The binder covers a mixed surface on a TIGR03086 family protein from Acidimicrobiales: a largely hydrophobic patch of helices, a pair of strands with their connecting turn, and a glycine-rich loop that leads out of a neighbouring helix. The binder is a nanobody (VHH), and residues are numbered sequentially along each chain, not by an antibody scheme. All structures and changes in binding described here are computed, and none has been measured.

Target sequence: MDATAAMKQSDELLSGLIAGLTAEHRELRTPCDQWNVHELVDHICSGTHGIAGGLAGEAPPDEQPDFMAEGPANAWREAAAHLSAVATPEVLNSLHEMPFGHVPGEAAVGLIVADQVTHAWDLAKATDQPYSPSDELAQFALNTWHGFAPAEGRTGDAFKPAIEISDDAPLVDRLAAYTGRQP

Starting nanobody, the first working design: QVQLQESGGGLVQPGGSLRLSCSASGSSLRFYIMGWYRQALGKQRELVANILSNGEAYYIDSVKGRFTISRDNAKNMVYLQMNSLKPEDTAVYFCNASRLSPKGIFEKIEYWGQGTQVTVSS

Co-folded model of the target and the binder:
């Protein structure tokens, strides 16, 4: 699976979960200690805009916009569209200086997609919705994490230590466990 | 804290080869994306090559096919094999180690070596 296909499937995954949100979900806690549901969606959108802006060579804004002003569905639609618009073949094949390192645009898109797919698990858990990425997307995210975030030596809240799991467990469970989430 | 020390620089004729080495202390390199950067006189430092923890490597266009980055995690070493050297490859070469910040993918922690001079002169 290439990064463009993964980006489209991640968009579909998150769009489905966000469409399932209700007013009662907004303040629910997520598996991420620092975010309720509303704050998690805002974080996903902000991060997606940030990577898209970096790939396009856009100066970061002095103040972060209120991406959630017209609700979570609009916020995600705009963030996903921003990333899709900048992910041209030229950008994907060029090296970029990103907050996480100096990598090809394809690798940067892969990393934000892996982050999106991982946070989709958090959102699904918090809102009691099914978590159903394709096996191909789950494998893509897992491979991306193996390259950028080795399991050992983690101390942060975003990436807790990997949880041990069988190699024959479902891919979605192996992805969650690798990122420190209990399947 | 990671401490990085480069070696293997020198003077070489065009078409020649050099192998740069980077040794690390203070932490295992397996936790890091490793890279080589270079800075020519009067120029900004630029990436030459990166290698991810899983061994996936990236190169700038001007060195593709001529340079190879590799890592030996057991010896805590990173290498840059430089073949078919050209005068434009003349620079100070720096080893870099970086990893994702504990706060997530939007920040990195990185360390630099002191550099080793490579001079390609006819």
């Amino acid at each position: 699976m290439d990064a463009t296909a993964a980006m489209k499937q991640s968009d579909e995954l998150l769009s489905g979960l966000i469409a399932g949100l209700t007013a009662e979900h907004r303040e629910l806690r997520t598996p991420c200690d620092q975010w309720n549901v509303h704050e998690l969606v805002d974080h996903i959108c902000s991060g997606t805009h940030g990577i898209a802006g970096g790939l396009a060579g856009e100066a970061p804004p002095d103040e972060q916009p209120d991406f959630m002003a017209e609700g979570p569905a609009n916020a995600w639609r705009e963030a996903a569209a921003h990333l899709s618009a900048v992910a041209t073949p030229e950008v994907l094949n060029s090296l970029h200086e990103m907050p996480f390192g100096h990598v090809p645009g394809e690798a940067a898109v892969g990393l934000i997609v892996a982050d999106q797919v991982t946070h989709a698990w958090d959102l699904a858990k918090a809102t009691d919705q099914p978590y159903s990425p394709s096996d191909e997307l789950a494998q893509f995210a897992l491979n991306t994490w193996h390259g950028f975030a080795p399991a050992e030596g983690r101390t942060g809240d975003a990436f807790k230590p990997a949880i041990e799991i069988s190699d024959d467990a479902p891919l979605v469970d192996r992805l969650a466990a690798y990122t420190g989430r209990q399947p | 804290q990671v401490q990085l020390q480069e070696s293997g620089g020198g003077l070489v004729q065009p078409g020649g080869s050099l192998r740069l080495s980077c040794s690390a202390s203070g932490s295992s390199l397996r936790f890091y994306i490793m890279g080589w950067y270079r800075q020519a006189l009067g120029k900004q430092r630029e990436l030459v090559a990166n290698i991810l923890s899983n061994g996936e490597a990236y190169y700038i266009d001007s060195v593709k096919g001529r340079f190879t980055i590799s890592r030996d995690n057991a010896k805590n070493m990173v290498y840059l094999q430089m073949n078919s050297l050209k005068p434009e490859d003349t620079a100070v070469y720096f080893c870099n180690a970086s990893r994702l910040s504990p706060k997530g993918i939007f920040e990195k922690i990185e360390y630099w070596g002191q550099g080793t001079q490579v001079t390609v002169s006819s």

## Variant 1

With K103D + F106W, both in CDR3, the nanobody is predicted to bind much worse. Its F106 lies against the target's helical residues H43, G47, I51 and I112. The larger tryptophan loses H43, and the adjacent binder residue I105 loses I112. Binder D103 forms hydrogen bonds to the backbone of target D157 and A158, where lysine only grazed A158, but it also brings a negative charge close to D157. Either replacement could be responsible, and neither is kept.

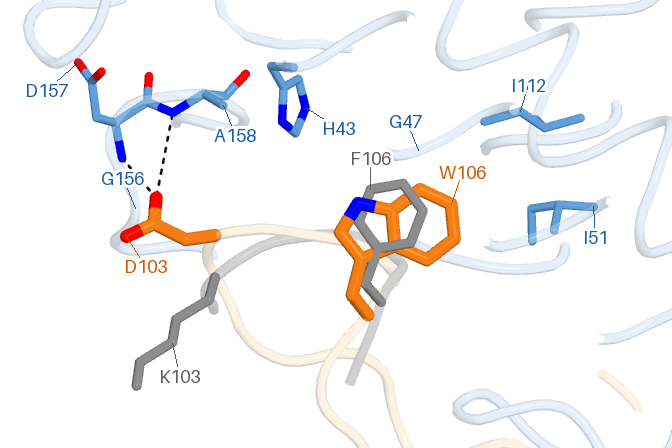
K103D + F106W near target H43, G47, I51, I112 and G156 to A158, with old side chains gray, new ones orange and target residues blue. In every panel, a dashed line is a polar contact in that particular model; a bond that most other predictions lack is treated as absent in the text.

## Variant 2

F106W alone is predicted to bind worse and is dropped. Tryptophan again loses target H43, while binder I105 and K108 lose packing with target I112 and F100, respectively. The indole probably crowds the site and displaces nearby CDR3 residues. The penalty is smaller than in variant 1, suggesting that K103D adds a cost there despite its hydrogen bonds.

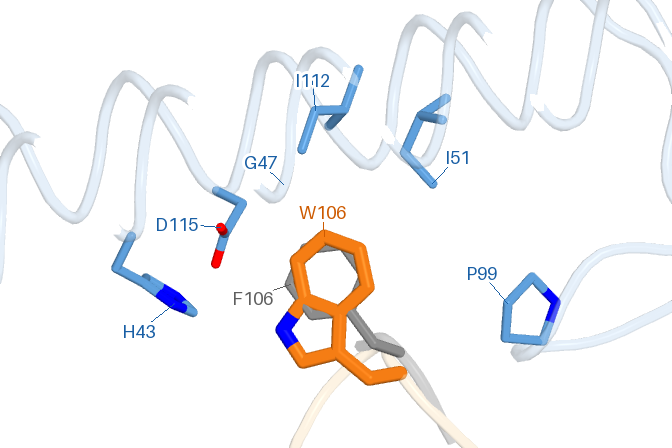
F106W among target H43, G47, I51, I112 and D115.

## Variant 3

The Y58F + P102D variant is predicted to bind better and becomes the working design. In CDR2, binder F58 rests on target P104 just as tyrosine did. In CDR3, proline only skims the target loop, whereas aspartate settles against T155 and G156, hydrogen bonding to T155 and the G156 backbone. These polar contacts are a plausible source of the gain, although the replacements are not tested separately.

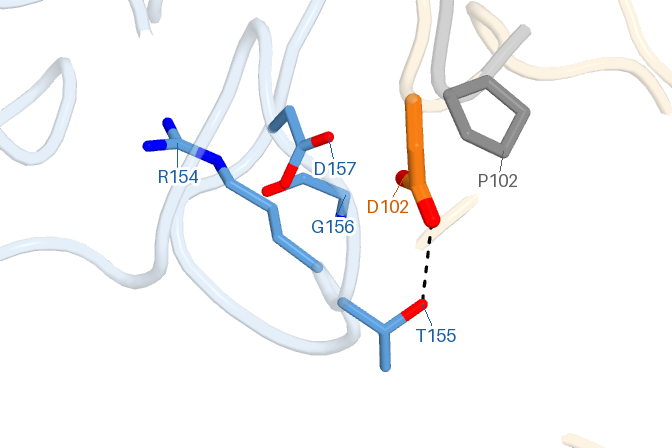
P102D beside target R154, T155, G156 and D157.

## Variant 4

Adding I33M + N54D gives a design that is predicted to bind better, and both are carried forward. In CDR1, methionine gives up the contact of isoleucine with target F148 and lies loosely beside target F100 to V103. In CDR2, aspartate keeps the contact with target G147 and adds H146, whose imidazole may suit an acidic neighbour. Binder F31 also reaches target G153. The gain belongs to the pair.

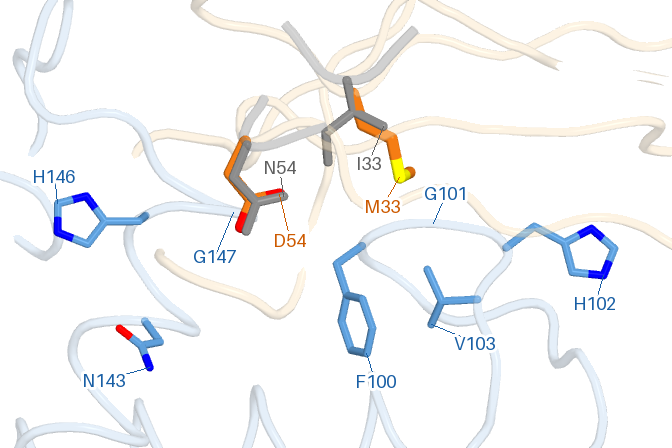
I33M + N54D with target F100 to V103, N143, H146 and G147.

## Variant 5

R99I + I105L, both in CDR3, is predicted to bind far worse and is rejected. Binder I99 touches target P150 but cannot make arginine's hydrogen bond to the G153 backbone. Binder I105 nestles among target L111, I112, D115 and W145, of which leucine retains only D115. Since the two side chains are isomers, this pocket may be sensitive to branching, though the loss of arginine could also contribute.

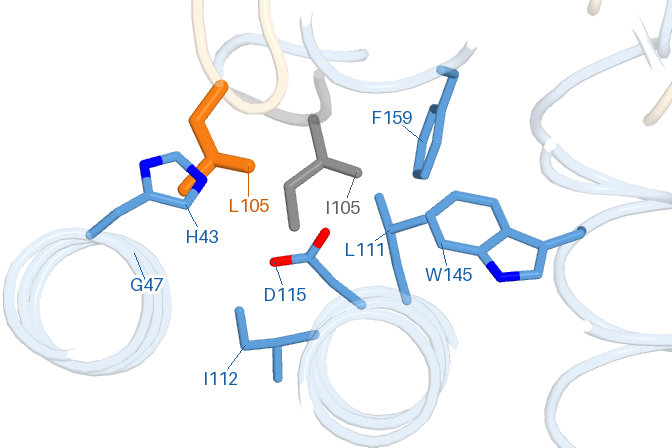
I105L with target L111, I112, D115, W145 and F159.

## Variant 6

The single CDR1 replacement L29T is predicted to bind better and joins the working design. Leucine has no lasting contact with the target, while threonine hydrogen bonds to the backbone of target G153. The rest of CDR1 shifts: F31 leaves target E152 and G153, R30 comes to lie against target P150 and E152, and Y32 gains a hydrogen bond to the target F100 backbone. A small polar residue appears to suit the exposed loop backbone and to help seat CDR1.

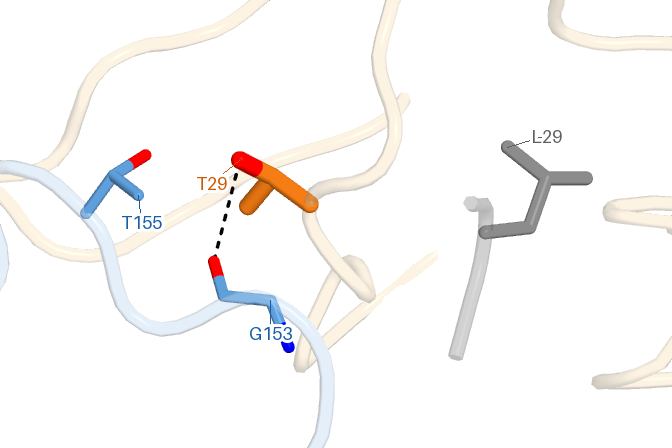
L29T near target G153 and T155, with the old binder overlaid on the new pose.

## Variant 7

With Y32F + M33Y in CDR1, the design is predicted to bind much worse, so both are discarded. Binder F32 still meets target F100 and F148, but loses P150 and the hydrogen bond to the F100 backbone. Binder M33, by now resting on target G101 and V103, becomes a tyrosine that reaches only G101. The backbone bond between binder S53 and target G147 also disappears, perhaps because the rigid ring pushes CDR2 aside.

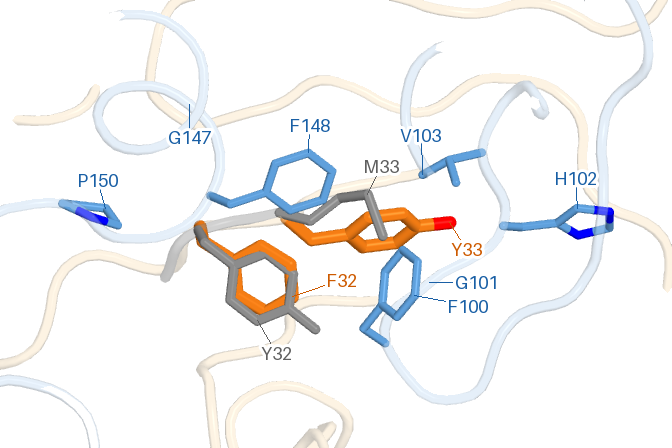
Y32F + M33Y with target F100 to V103, F148 and P150.

## Variant 8

Y32S + F106S is predicted to bind about as well as the working design, which stays unchanged. Of the tyrosine's target partners, binder S32 keeps only F148, and binder S106 leaves the helical patch altogether. Binder I105 gains target I51, and binder R99 bonds to the target G156 backbone. These gains may compensate, but the contacts do not really explain why losing two aromatic rings costs so little.

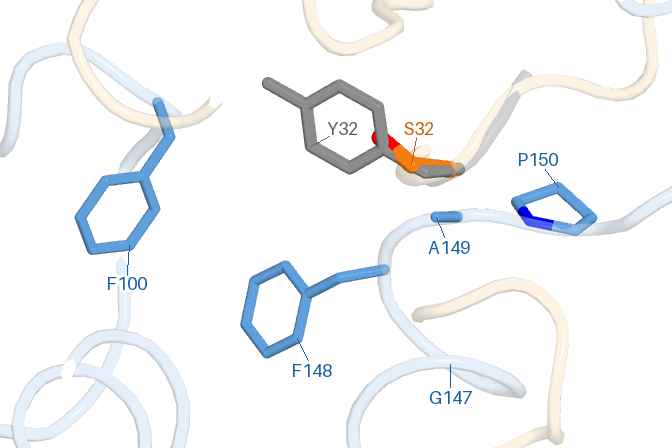
Y32S with target F100 and G147 to P150.

## Variant 9

The CDR2 pair N50F + L52D is predicted to bind far worse and is not retained. Binder F50 trades asparagine's hydrogen bond to the target H102 backbone for packing against L95, H102 and P104. Binder L52 covers target G147 and F148, whereas aspartate finds no stable partner. A charge beside this nonpolar surface and an unsatisfied backbone group are both plausible costs.

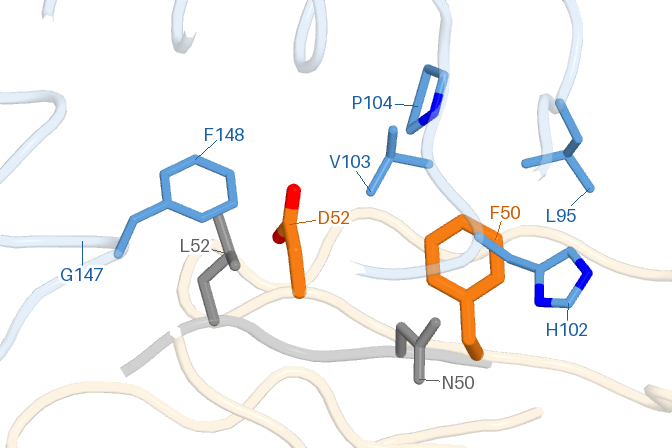
N50F + L52D with target L95, H102, P104, G147 and F148.

## Variant 10

G104S in CDR3 is predicted to leave binding essentially unchanged and is not adopted. Serine, like glycine, only brushes target A158. Nearby, binder D102 gains a backbone bond to A158, and binder I105 exchanges target L111 and I112 for F159. The position seems to have room for a small side chain without rewarding it.

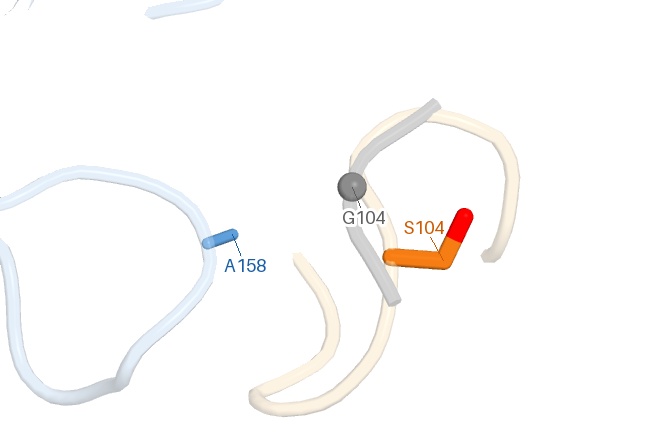
G104S beside target A158.

## Variant 11

A nanobody carrying Y32V + N50T is predicted to bind much worse, and the working design stands. Binder T50 preserves the hydrogen bond to the target H102 backbone. Binder V32 keeps target F148 but loses F100 and P150. Serine loses the same contacts in variant 8 without a net penalty, so they cannot be the whole explanation. The β-branched shape of either new residue may matter.

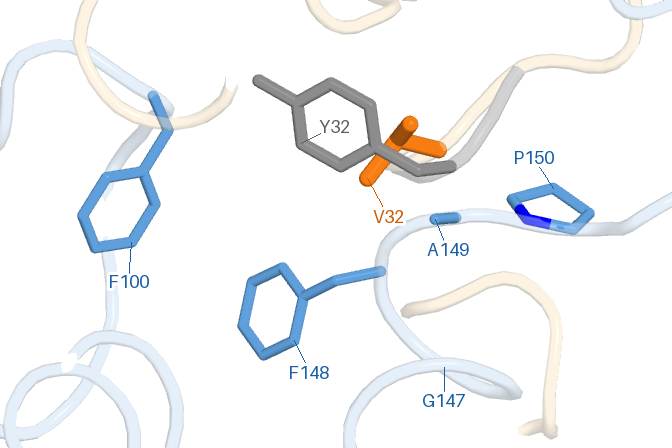
Y32V with target F100 and G147 to P150.

## Variant 12

For L100H in CDR3, no appreciable change in binding is predicted, and leucine stays. Histidine gives up leucine's packing with target A149 and F159 and instead hydrogen bonds to the backbone of target F148. The polar contact apparently makes up for the hydrophobic ones.

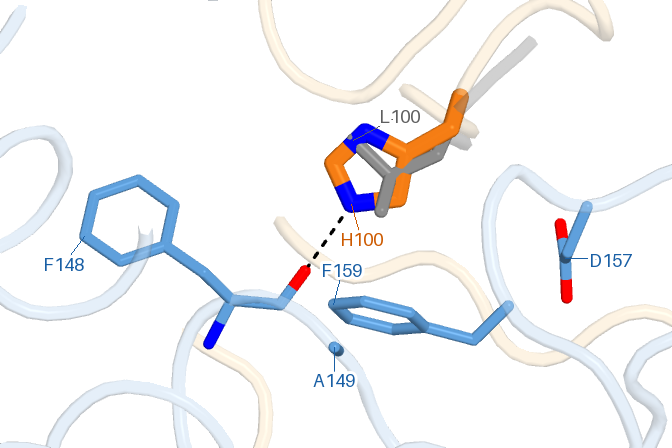
L100H with target F148, A149, D157 and F159.

## Variant 13

Y32F + K108L is predicted to bind far worse and is set aside. Binder F32 retains packing with target F100, F148 and P150, but lacks the hydroxyl that bonds to the F100 backbone. In CDR3, L108 still touches target F100 but loses lysine's contact with G101 and the main-chain bond to P99. Both replacements thus loosen the hold on the same target turn, which may account for the size of the penalty.

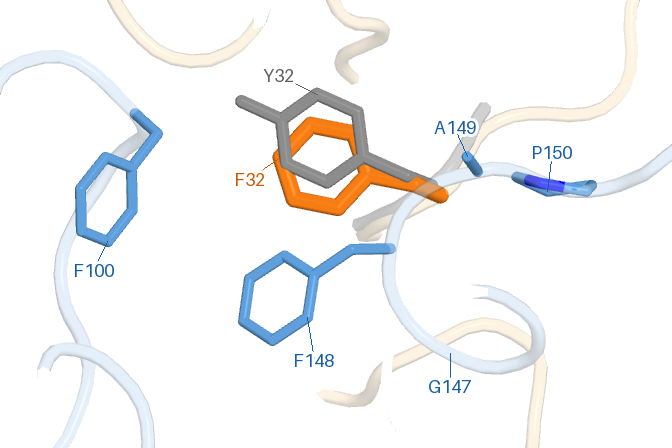
Y32F with target F100, F148 and P150.

## Variant 14

With T29I + D102P, the design is predicted to bind worse, so threonine and aspartate remain. Binder I29 has no stable target contact. The bond to target G153 is lost, along with the R30 packing and Y32 hydrogen bond that the binder gained in variant 6. At binder position 102, aspartate by now only skims target G156 to A158, much as proline does. The contacts therefore point toward T29I, without isolating it.

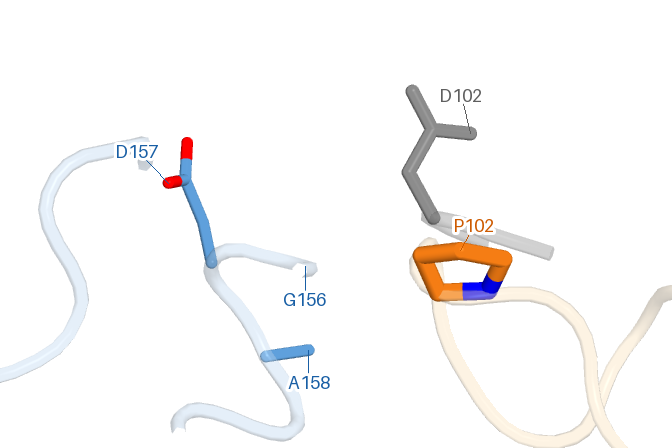
D102P beside target G156, D157 and A158.

## Variant 15

The Y32F + D54E variant is predicted to bind worse and is not kept. Binder F32 again preserves the ring contacts without the hydrogen bond. Binder E54 touches target H146 as well as G147, but its neighbours L52 and S53 lose contacts with G147, and S53 also loses target P150. The longer acid may lift CDR2 off the helix, adding to any cost of the missing hydroxyl.

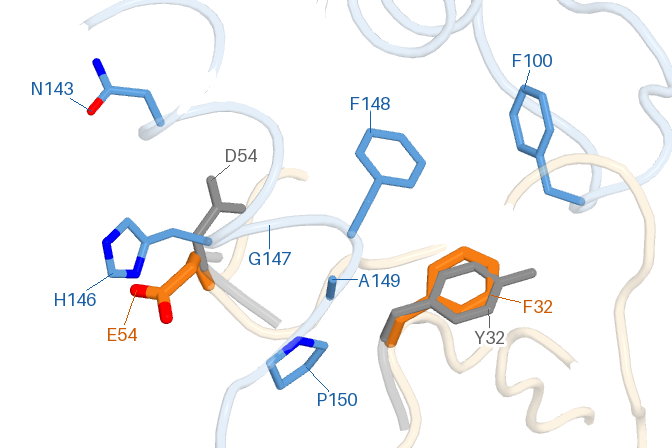
Y32F + D54E with target F100, H146, G147, F148 and P150.

## Variant 16

Y59E + E107H is predicted to bind about equally well and is not adopted. In CDR2, both tyrosine and glutamate only graze target L95. In CDR3, histidine loses glutamate's faint contact with target P99. Both positions lie at the rim, which probably explains their tolerance, although a few neighbouring CDR3 contacts shift.

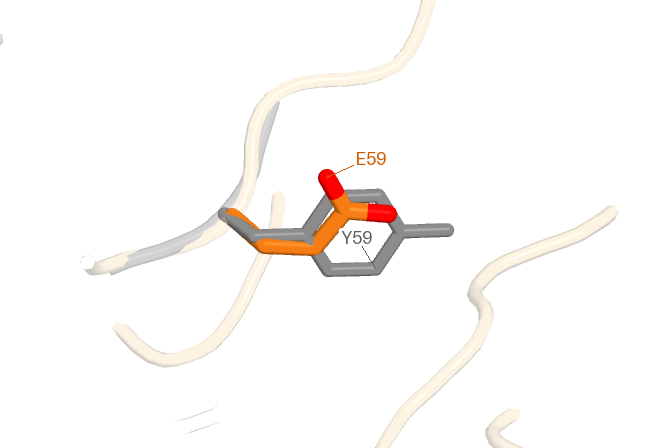
Y59E, with no target residue close enough to be drawn.

## The final design

The best design is variant 6, which carries L29T + I33M + N54D + Y58F + P102D. It is predicted to bind much better than the starting nanobody, and its interface is modelled with confidence.

Final sequence: QVQLQESGGGLVQPGGSLRLSCSASGSSTRFYMMGWYRQALGKQRELVANILSDGEAFYIDSVKGRFTISRDNAKNMVYLQMNSLKPEDTAVYFCNASRLSDKGIFEKIEYWGQGTQVTVSS

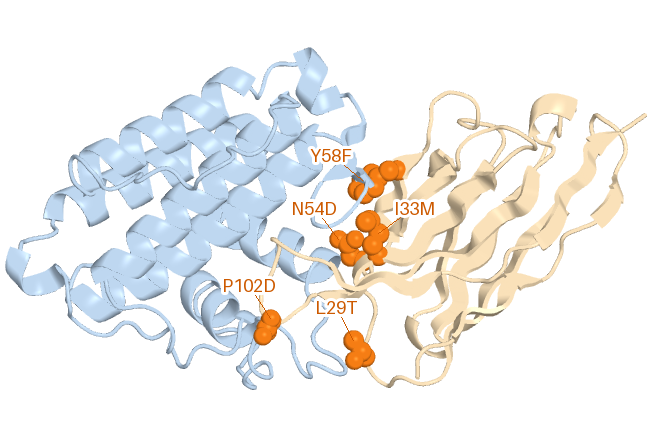
The final complex, with the target pale blue, the binder pale orange and the side chains that differ from the start as orange spheres.

The predictions favor a binder that combines hydrogen bonds to exposed target backbone with closely fitted hydrophobic side chains. The clearest case is a small polar residue at binder position 29, facing target G153, beside the salt bridge from binder R30 to target E152. Binder Y32 and K108 hold the target's P99 to G101 turn, N50 bonds to target H102, and S53 bonds to target H146 and G147. Tyrosine is the safest choice at position 32, although serine is tolerated together with F106S.

Hydrophobic contact comes from binder I105 and F106 on the helical patch, L52 on target G147 and F148, and M33 and F58 on the strands. Aspartates at binder positions 54 and 102 are favored, but like M33 and F58 they are supported only as parts of pairs. Binder positions 59, 100, 104 and 107 accept the replacements tried without predicted gain.

The predictions disfavor extra bulk at binder position 106. With less certainty, because the evidence comes from pairs, they also argue against aromatic rings at 33 and 50, acids at 52 and 103, a longer acid at 54, and replacing R99, I105 or K108.